Target, a bacterial DUF1499 domain-containing protein: MFNFTGERPSNLGVTDGKLAACPGTPNCVNSQSDNTQSKIEPLPAKSIAEIKQVVESMDRTTIIEETDNYLYAEFKSKLMGYVDDVEFYLDPGAGVVQVRSASRLGKSDLGVNRKRVEEIRSKLQ

Starting minibinder, 73 residues: SRARRLLREFQRIQQAARQAVRDGDVPVDDYAYSAEMLEDQARNPAYGRELRRFDRRLARSLRRILREHERNQ

A model of the two together, with the target as the first chain:
């Protein structure tokens, strides 16, 4: 099969209060990361329903999984259909929404994953 | 065959890009992202030479479209 979608990662979700670590490439951001390249500020403590509403207002999104404290969505690029995986975890201990946004393929994303999270932050206000 | 599938995808993507140029609606950020991803794949020797050639050819085409679009702004 010739496609640019890539494979949906098998390691996503929340394990011991944490989203999956970034693999060290610049095409991944994670609010729980210690690495300055991948670190991003968490989102304000909004309900998963509020975050879902924002995500659904954005182009080419698909909700994959939703619970009371977790949301996983795929964002698909227009021309080639590259998929970025975006996760949100309403963290009771930290009082914030933790966020991870990562591309499945490649290494460089020209800041797309970080820009996406900042766009979501702007729309949550 | 793999070669034929790559050629069909190249033609489909080229047609979409040509249409966007004709319509005056080039999705600049998406094309730039696509070119970057294609160039990353083209530099990765884990992929076969035929696929990497396709990546380079398509990336060059997208970069040309982006340059022409920028000139017309």
């Amino acid at each position: 099969m010739f496609n640019f979608t890539g494979e949906r990662p098998s390691n996503l979700g929340v394990t011991d209060g944490k989203l999956a670590a970034c693999p060290g490439t610049p095409n991944c951001v994670n609010s729980q990361s210690d690495n300055t390249q991948s670190k991003i500020e968490p989102l304000p403590a909004k309900s998963i329903a509020e975050i879902k509403q924002v995500v659904e207002s954005m182009d080419r999104t698909t909700i994959i999984e939703e619970t009371d404290n977790y949301l996983y969505a795929e964002f698909k690029s227009k021309l080639m259909g590259y998929v970025d995986d975006v996760e949100f975890y309403l963290d009771p201990g930290a009082g914030v929404v933790q966020v991870r946004s990562a591309s499945r393929l490649g290494k460089s994303d020209l800041g797309v994953n970080r820009k996406r999270v900042e766009e979501i932050r702007s729309k949550l206000q | 065959s793999r070669a034929r599938r790559l050629l069909r995808e190249f033609q489909r993507i080229q047609q979409a890009a040509r249409q966007a140029v004709r319509d005056g609606d080039v999705p600049v950020d998406d094309y730039a992202y696509s070119a970057e991803m294609l160039e990353d794949q083209a530099r990765n020797p884990a992929y076969g030479r035929e696929l990497r050639r396709f990546d380079r050819r398509l990336a060059r085409s997208l970069r040309r479209i982006l340059r022409e679009h920028e000139r017309n702004q």

The site consisted mostly of target loops: Met1, Phe2 and Phe4 at the N-terminus, Lys78 to Met80, and Leu105 to Leu110. Strands supplied Ser77, Tyr82, Asp84 and Ser103, and a helix added Val112 and Lys115. The binder's second helix lay across this surface, while its first and third helices met target Phe2, Leu79 and Met80. All structures were modeled, so every effect on binding is a prediction rather than a measurement.

## Variant 1: Tyr33→Lys

With Tyr33→Lys in the binder's second helix, predicted binding was far weaker. The tyrosine had rested against target Ser77, Tyr82, Asp109 and Val112 and hydrogen-bonded to Asp84 and Ser103. Lysine formed a salt bridge to Asp84 but lost Ser77 and Val112, suggesting that a charge pair could not replace the ring's broad packing.

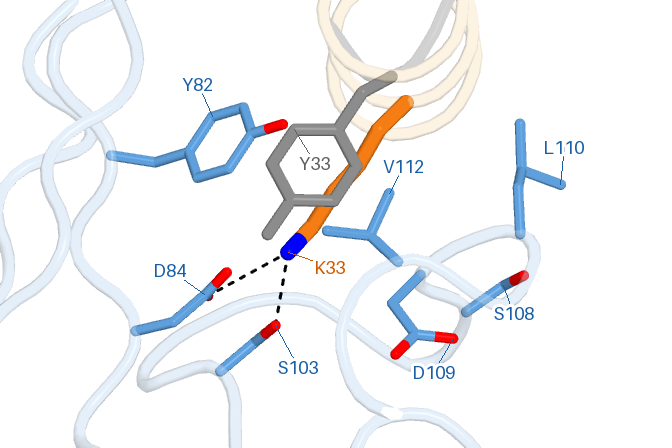
Binder Tyr33→Lys, with the old side chain gray, the new one orange, and target residues including Tyr82, Asp84 and Val112 blue. Only one of the repeated predictions is pictured each time, with dashes for its possible hydrogen bonds; the text follows the consensus of the predictions, so the two can differ.

## Variant 2: Met37→Glu

Met37→Glu, one helical turn along, was predicted to destabilize the complex greatly. Methionine had lain against target Tyr82, Leu105 and Gly106, and the variant could not be placed reliably. Burying a carboxylate in that largely nonpolar patch was probably costly.

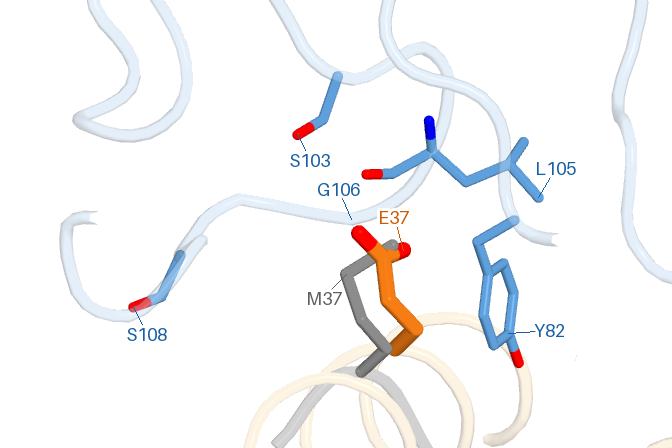
Binder Met37→Glu with target Tyr82, Leu105 and Gly106.

## Variant 3: Arg5→Glu and Phe54→Glu

Combining Arg5→Glu in the first helix with Phe54→Glu in the third made predicted binding stronger. Glu5 only grazed target Phe2, and position 54 lost its contact with that residue. Elsewhere, binder Phe10 gained packing against target Phe4, and binder Leu38 against target Met80. The helices may have settled more favorably, although neither substitution could be credited alone. This variant became the parent sequence, the basis for further changes.

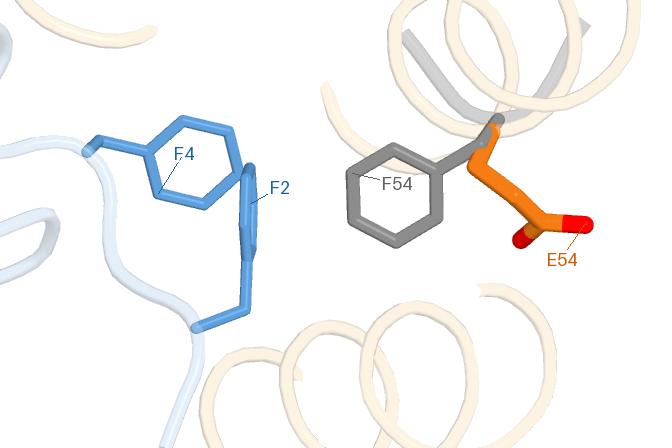
Binder Phe54→Glu with target Phe2 and Phe4.

## Variant 4: Leu6→Arg and Tyr47→Met

Leu6→Arg in the first helix, paired with Tyr47→Met in a loop, was far inferior by the score. Arginine kept target Phe2 and reached Met1, while Met47 gave up a faint contact with target Leu105. Binder Phe10 and Tyr33 also parted from target Phe4 and Tyr82, respectively, and this lost aromatic packing may have outweighed the gain.

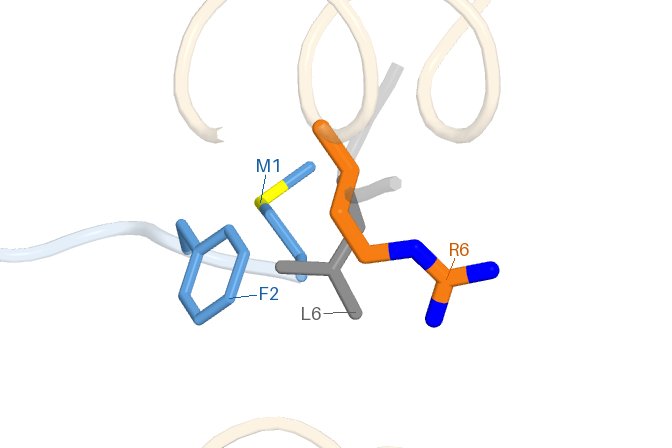
Binder Leu6→Arg with target Met1 and Phe2.

## Variant 5: Gln41→Ile

Predicted binding became much weaker with Gln41→Ile in the second helix. A marginal contact with target Phe4 gave way to an equally marginal one with Tyr82, which did not explain so large an effect.

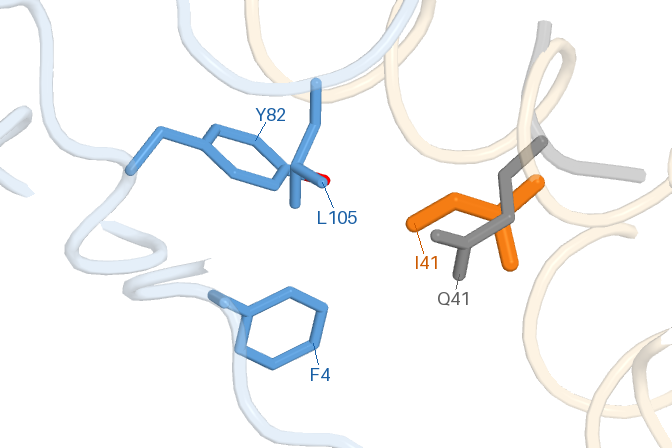
Binder Gln41→Ile with target Phe4, Tyr82 and Leu105.

## Variant 6: Ala17→Val and Leu51→Val

Ala17→Val in the first helix and Leu51→Val in the third left predicted binding essentially unchanged. Val17 sat more fully against target Leu79 than alanine had, while position 51 had no lasting target contact in either form. The added packing brought no net benefit, and the parent sequence was retained.

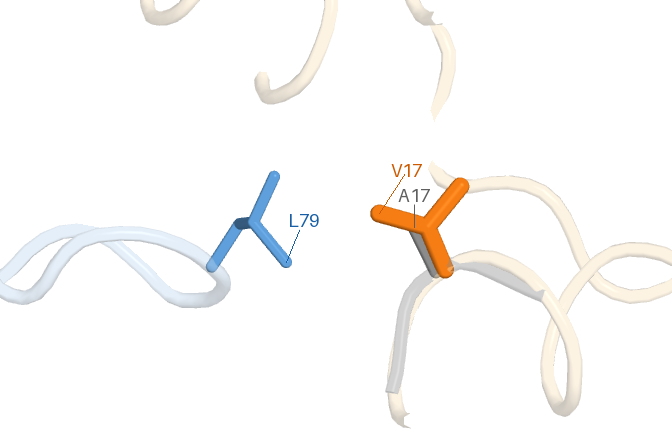
Binder Ala17→Val with target Leu79.

## Variant 7: Phe10→Leu and Met37→Ile

Together, Phe10→Leu in the first helix and Met37→Ile in the second were predicted to destabilize the complex severely. Phe10 had covered target Phe4, and Met37 the patch around target Tyr82, but now no dependable binding arrangement emerged. Both replacements were hydrophobic, so shape probably mattered at one or both positions.

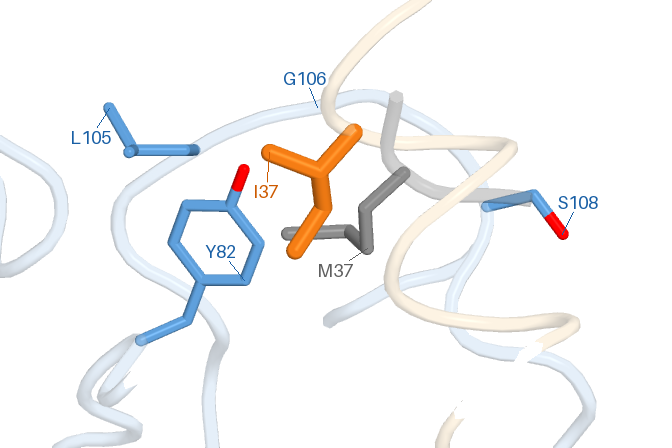
Binder Met37→Ile with target Tyr82, Leu105 and Gly106.

## Variant 8: Glu5→Met and Asp40→Ser

The variant carrying Glu5→Met and the second-helix substitution Asp40→Ser was much inferior by the score. Asp40 had hydrogen-bonded to the backbone of target Lys107 and Ser108, whereas the shorter serine merely brushed Gly106 and Lys107. Position 5 lost only a slight contact with target Phe2, making the missing hydrogen bonds the likelier, though unproven, cause.

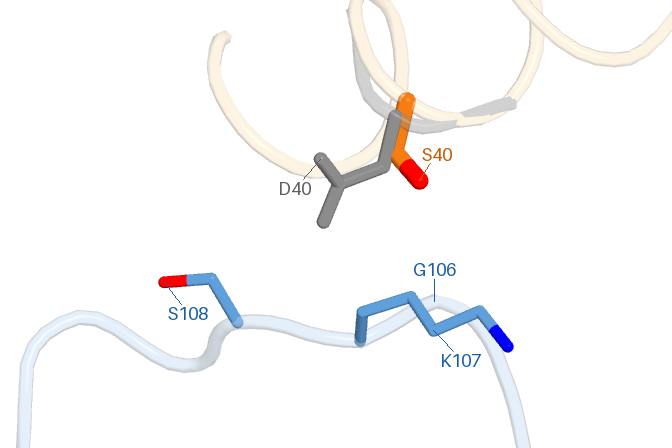
Binder Asp40→Ser with target Gly106, Lys107 and Ser108.

## Variant 9: Tyr33→Arg and Met37→Phe

Tyr33→Arg with Met37→Phe gave far weaker predicted binding. Arginine formed a salt bridge with target Asp84 but brought its positive charge near target Arg116. Phe37 kept target Tyr82 and reached Phe4 while leaving Leu105 and Gly106, and binder Asp40 lost its bond to target Lys107. Repulsion and a looser hold on this loop may both have contributed.

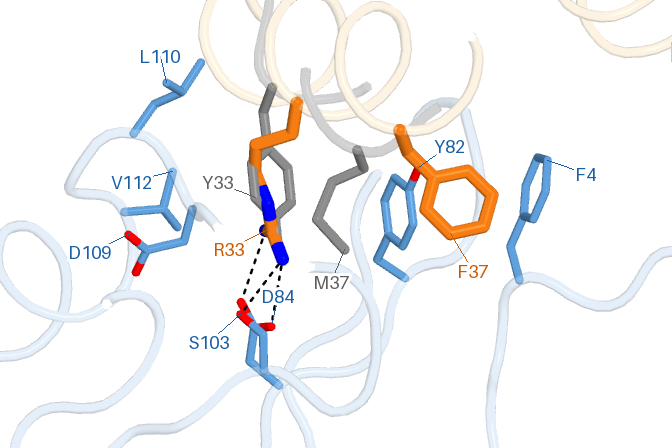
Binder Tyr33→Arg and Met37→Phe with target Phe4, Tyr82, Asp84 and Asp109.

## Variant 10: Ala17→Ile and Glu36→Trp

Ala17→Ile, combined with Glu36→Trp in the second helix, was inferior by the score. Isoleucine settled against target Leu79. Tryptophan preserved packing with target Ser108 and Leu110, but binder positions 36 and 40 both lost their hydrogen bonds to Ser108. Extra bulk apparently did not compensate.

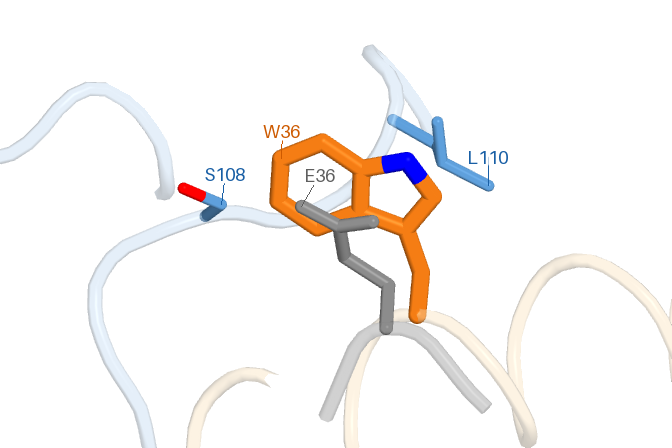
Binder Glu36→Trp with target Ser108 and Leu110.

## Variant 11: Asp30→Tyr and Leu62→Tyr

Introducing Asp30→Tyr in the second helix and Leu62→Tyr in the third was predicted to destabilize the complex sharply. Asp30 had hydrogen-bonded to the backbone of target Lys78 and Leu79, and Leu62 had touched the Leu79 side chain. The binder now sat differently, with Tyr30 against target Met80 and Tyr62 lacking a steady partner. Perhaps the original arrangement could not accommodate the larger rings.

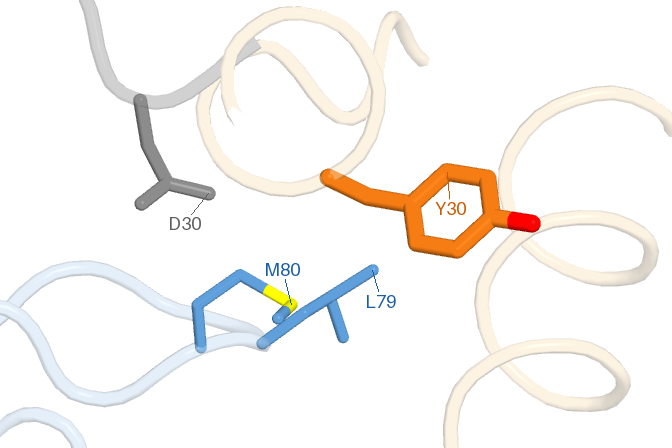
Binder Asp30→Tyr with target Leu79 and Met80, the old binder overlaid on the new pose.

## Variant 12: Arg12→Gln and Tyr33→Arg

Predicted binding was far weaker when Arg12→Gln in the first helix accompanied Tyr33→Arg. Position 12 had no consistent target contact before or after. Arg33 again paired with target Asp84 near Arg116, and it lacked tyrosine's packing with Ser77, Tyr82 and Val112. With binder Met37 intact this time, the missing ring became a more persuasive explanation.

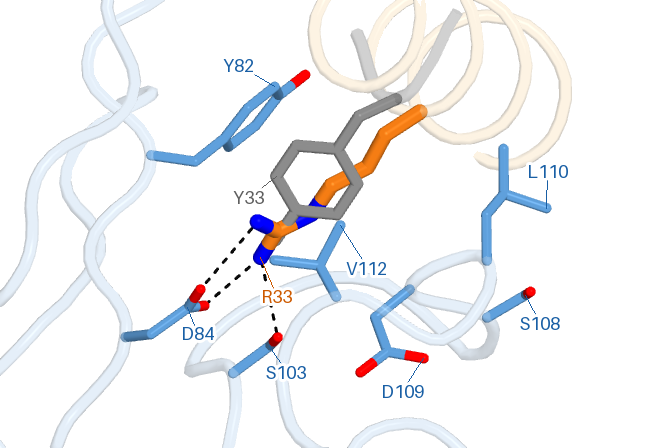
Binder Tyr33→Arg with target Tyr82, Asp84, Ser103 and Val112.

## Variant 13: Leu6→Phe and Leu38→Ile

By the score, Leu6→Phe plus Leu38→Ile in the second helix was greatly inferior. The two positions kept their respective target partners, Phe2 and Met80. Binder Ser34 gained contact with Met80, while binder Phe10 lost target Phe4. The new shapes may have disturbed neighboring packing, but the contacts explained the size of the effect poorly.

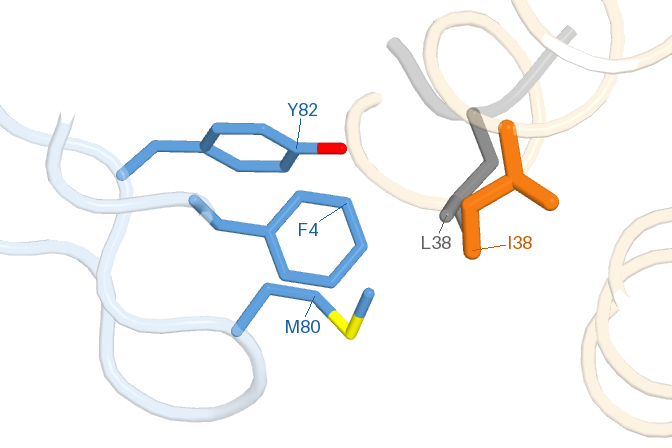
Binder Leu38→Ile with target Phe4, Met80 and Tyr82.

## Variant 14: Glu36→His

On its own, Glu36→His was predicted to stabilize the complex. Like glutamate, histidine lay against target Ser108 and Leu110, but its hydrogen bond went to the Ser108 backbone. A compact polar ring may suit this loop by packing and bonding at once, whereas tryptophan had only packed. The gain came although binder Tyr33 lost its contact with target Ser77 and its bond to Asp84, and binder Asp40 its bond to Ser108. His36 joined the parent sequence.

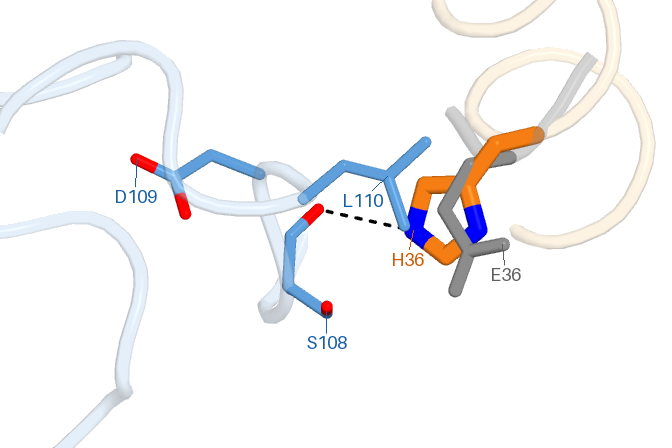
Binder Glu36→His with target Ser108, Asp109 and Leu110.

## Variant 15: Asn44→Asp

The loop substitution Asn44→Asp was about level with the parent sequence by the score. Neither side chain engaged the target steadily, and the change was not kept.

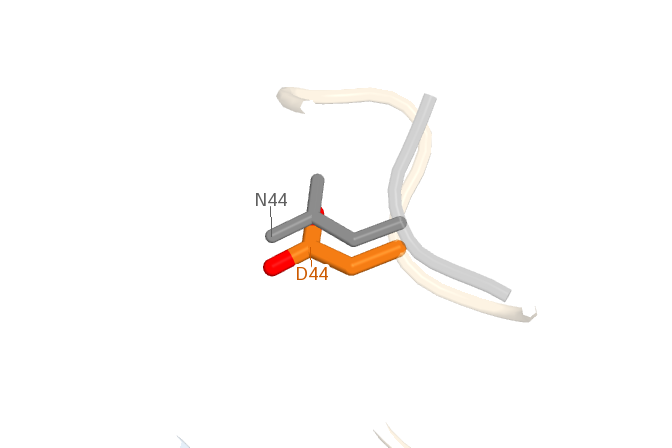
Binder Asn44→Asp, with no target residue near enough to be drawn.

## Variant 16: Glu9→Gln and Asp40→Glu

Glu9→Gln in the first helix and Asp40→Glu together yielded stronger predicted binding. Glu9 had only skimmed target Phe4, whereas Gln9 lay against Met1 and Phe2 and hydrogen-bonded to the Phe2 backbone. Binder Glu5 and Leu6 also engaged target Met1. Where Asp40 had been grazing target Gly106 and Lys107, Glu40 packed against both and restored the backbone bonds to Lys107 and Ser108, plausibly through its longer reach. Either substitution may have driven the gain, and both were kept.

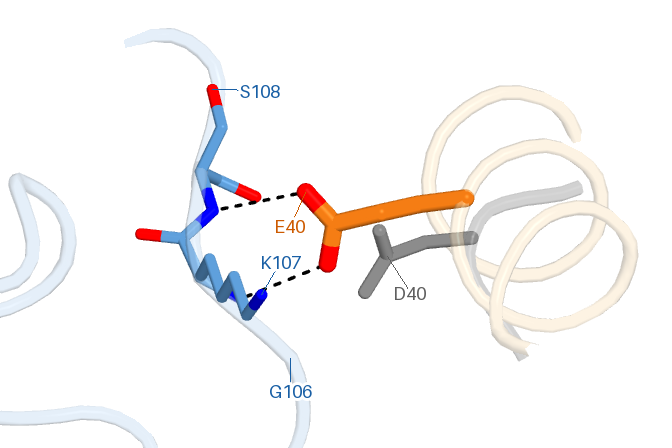
Binder Asp40→Glu with target Gly106, Lys107 and Ser108.

## The resulting design

Variant 16 was the best overall, with far stronger predicted binding than the starting design. It carried Arg5→Glu, Glu9→Gln, Glu36→His, Asp40→Glu and Phe54→Glu.

Final sequence: SRARELLRQFQRIQQAARQAVRDGDVPVDDYAYSAHMLEEQARNPAYGRELRREDRRLARSLRRILREHERNQ

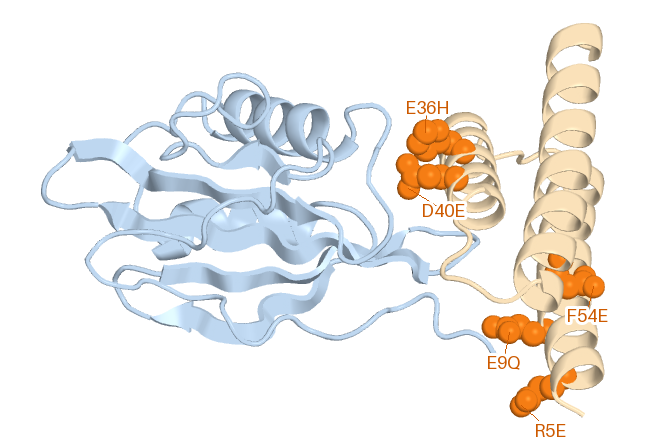
The final complex, with the target pale blue, the binder pale orange and side chains that differ from the start as orange spheres.

The predictions favored an interface carried by the binder's second helix, with aromatic Tyr33 and flexible, nonpolar Met37 against target Tyr82 and its neighbors. Around them, polar side chains bonded to target loop backbone: Asp30 to Lys78 and Leu79, His36 to Ser108, and Glu40 to Lys107 and Ser108. Binder Leu6, Gln9 and Phe10 covered the target's N-terminus, and binder Leu38 met target Met80. Binder Asp29 paired with target Lys115, though it was never varied.

The predictions disfavored a positive charge at binder position 33, a negative charge at 37 and isoleucine at 41. Paired substitutions also argued, less directly, against serine at 40, bulky rings at 30, 36 and 62, and reshaping the hydrophobic residues at 6, 10, 37 and 38. The favored binder kept those nonpolar side chains and surrounded them with polar groups able to reach the target's backbone.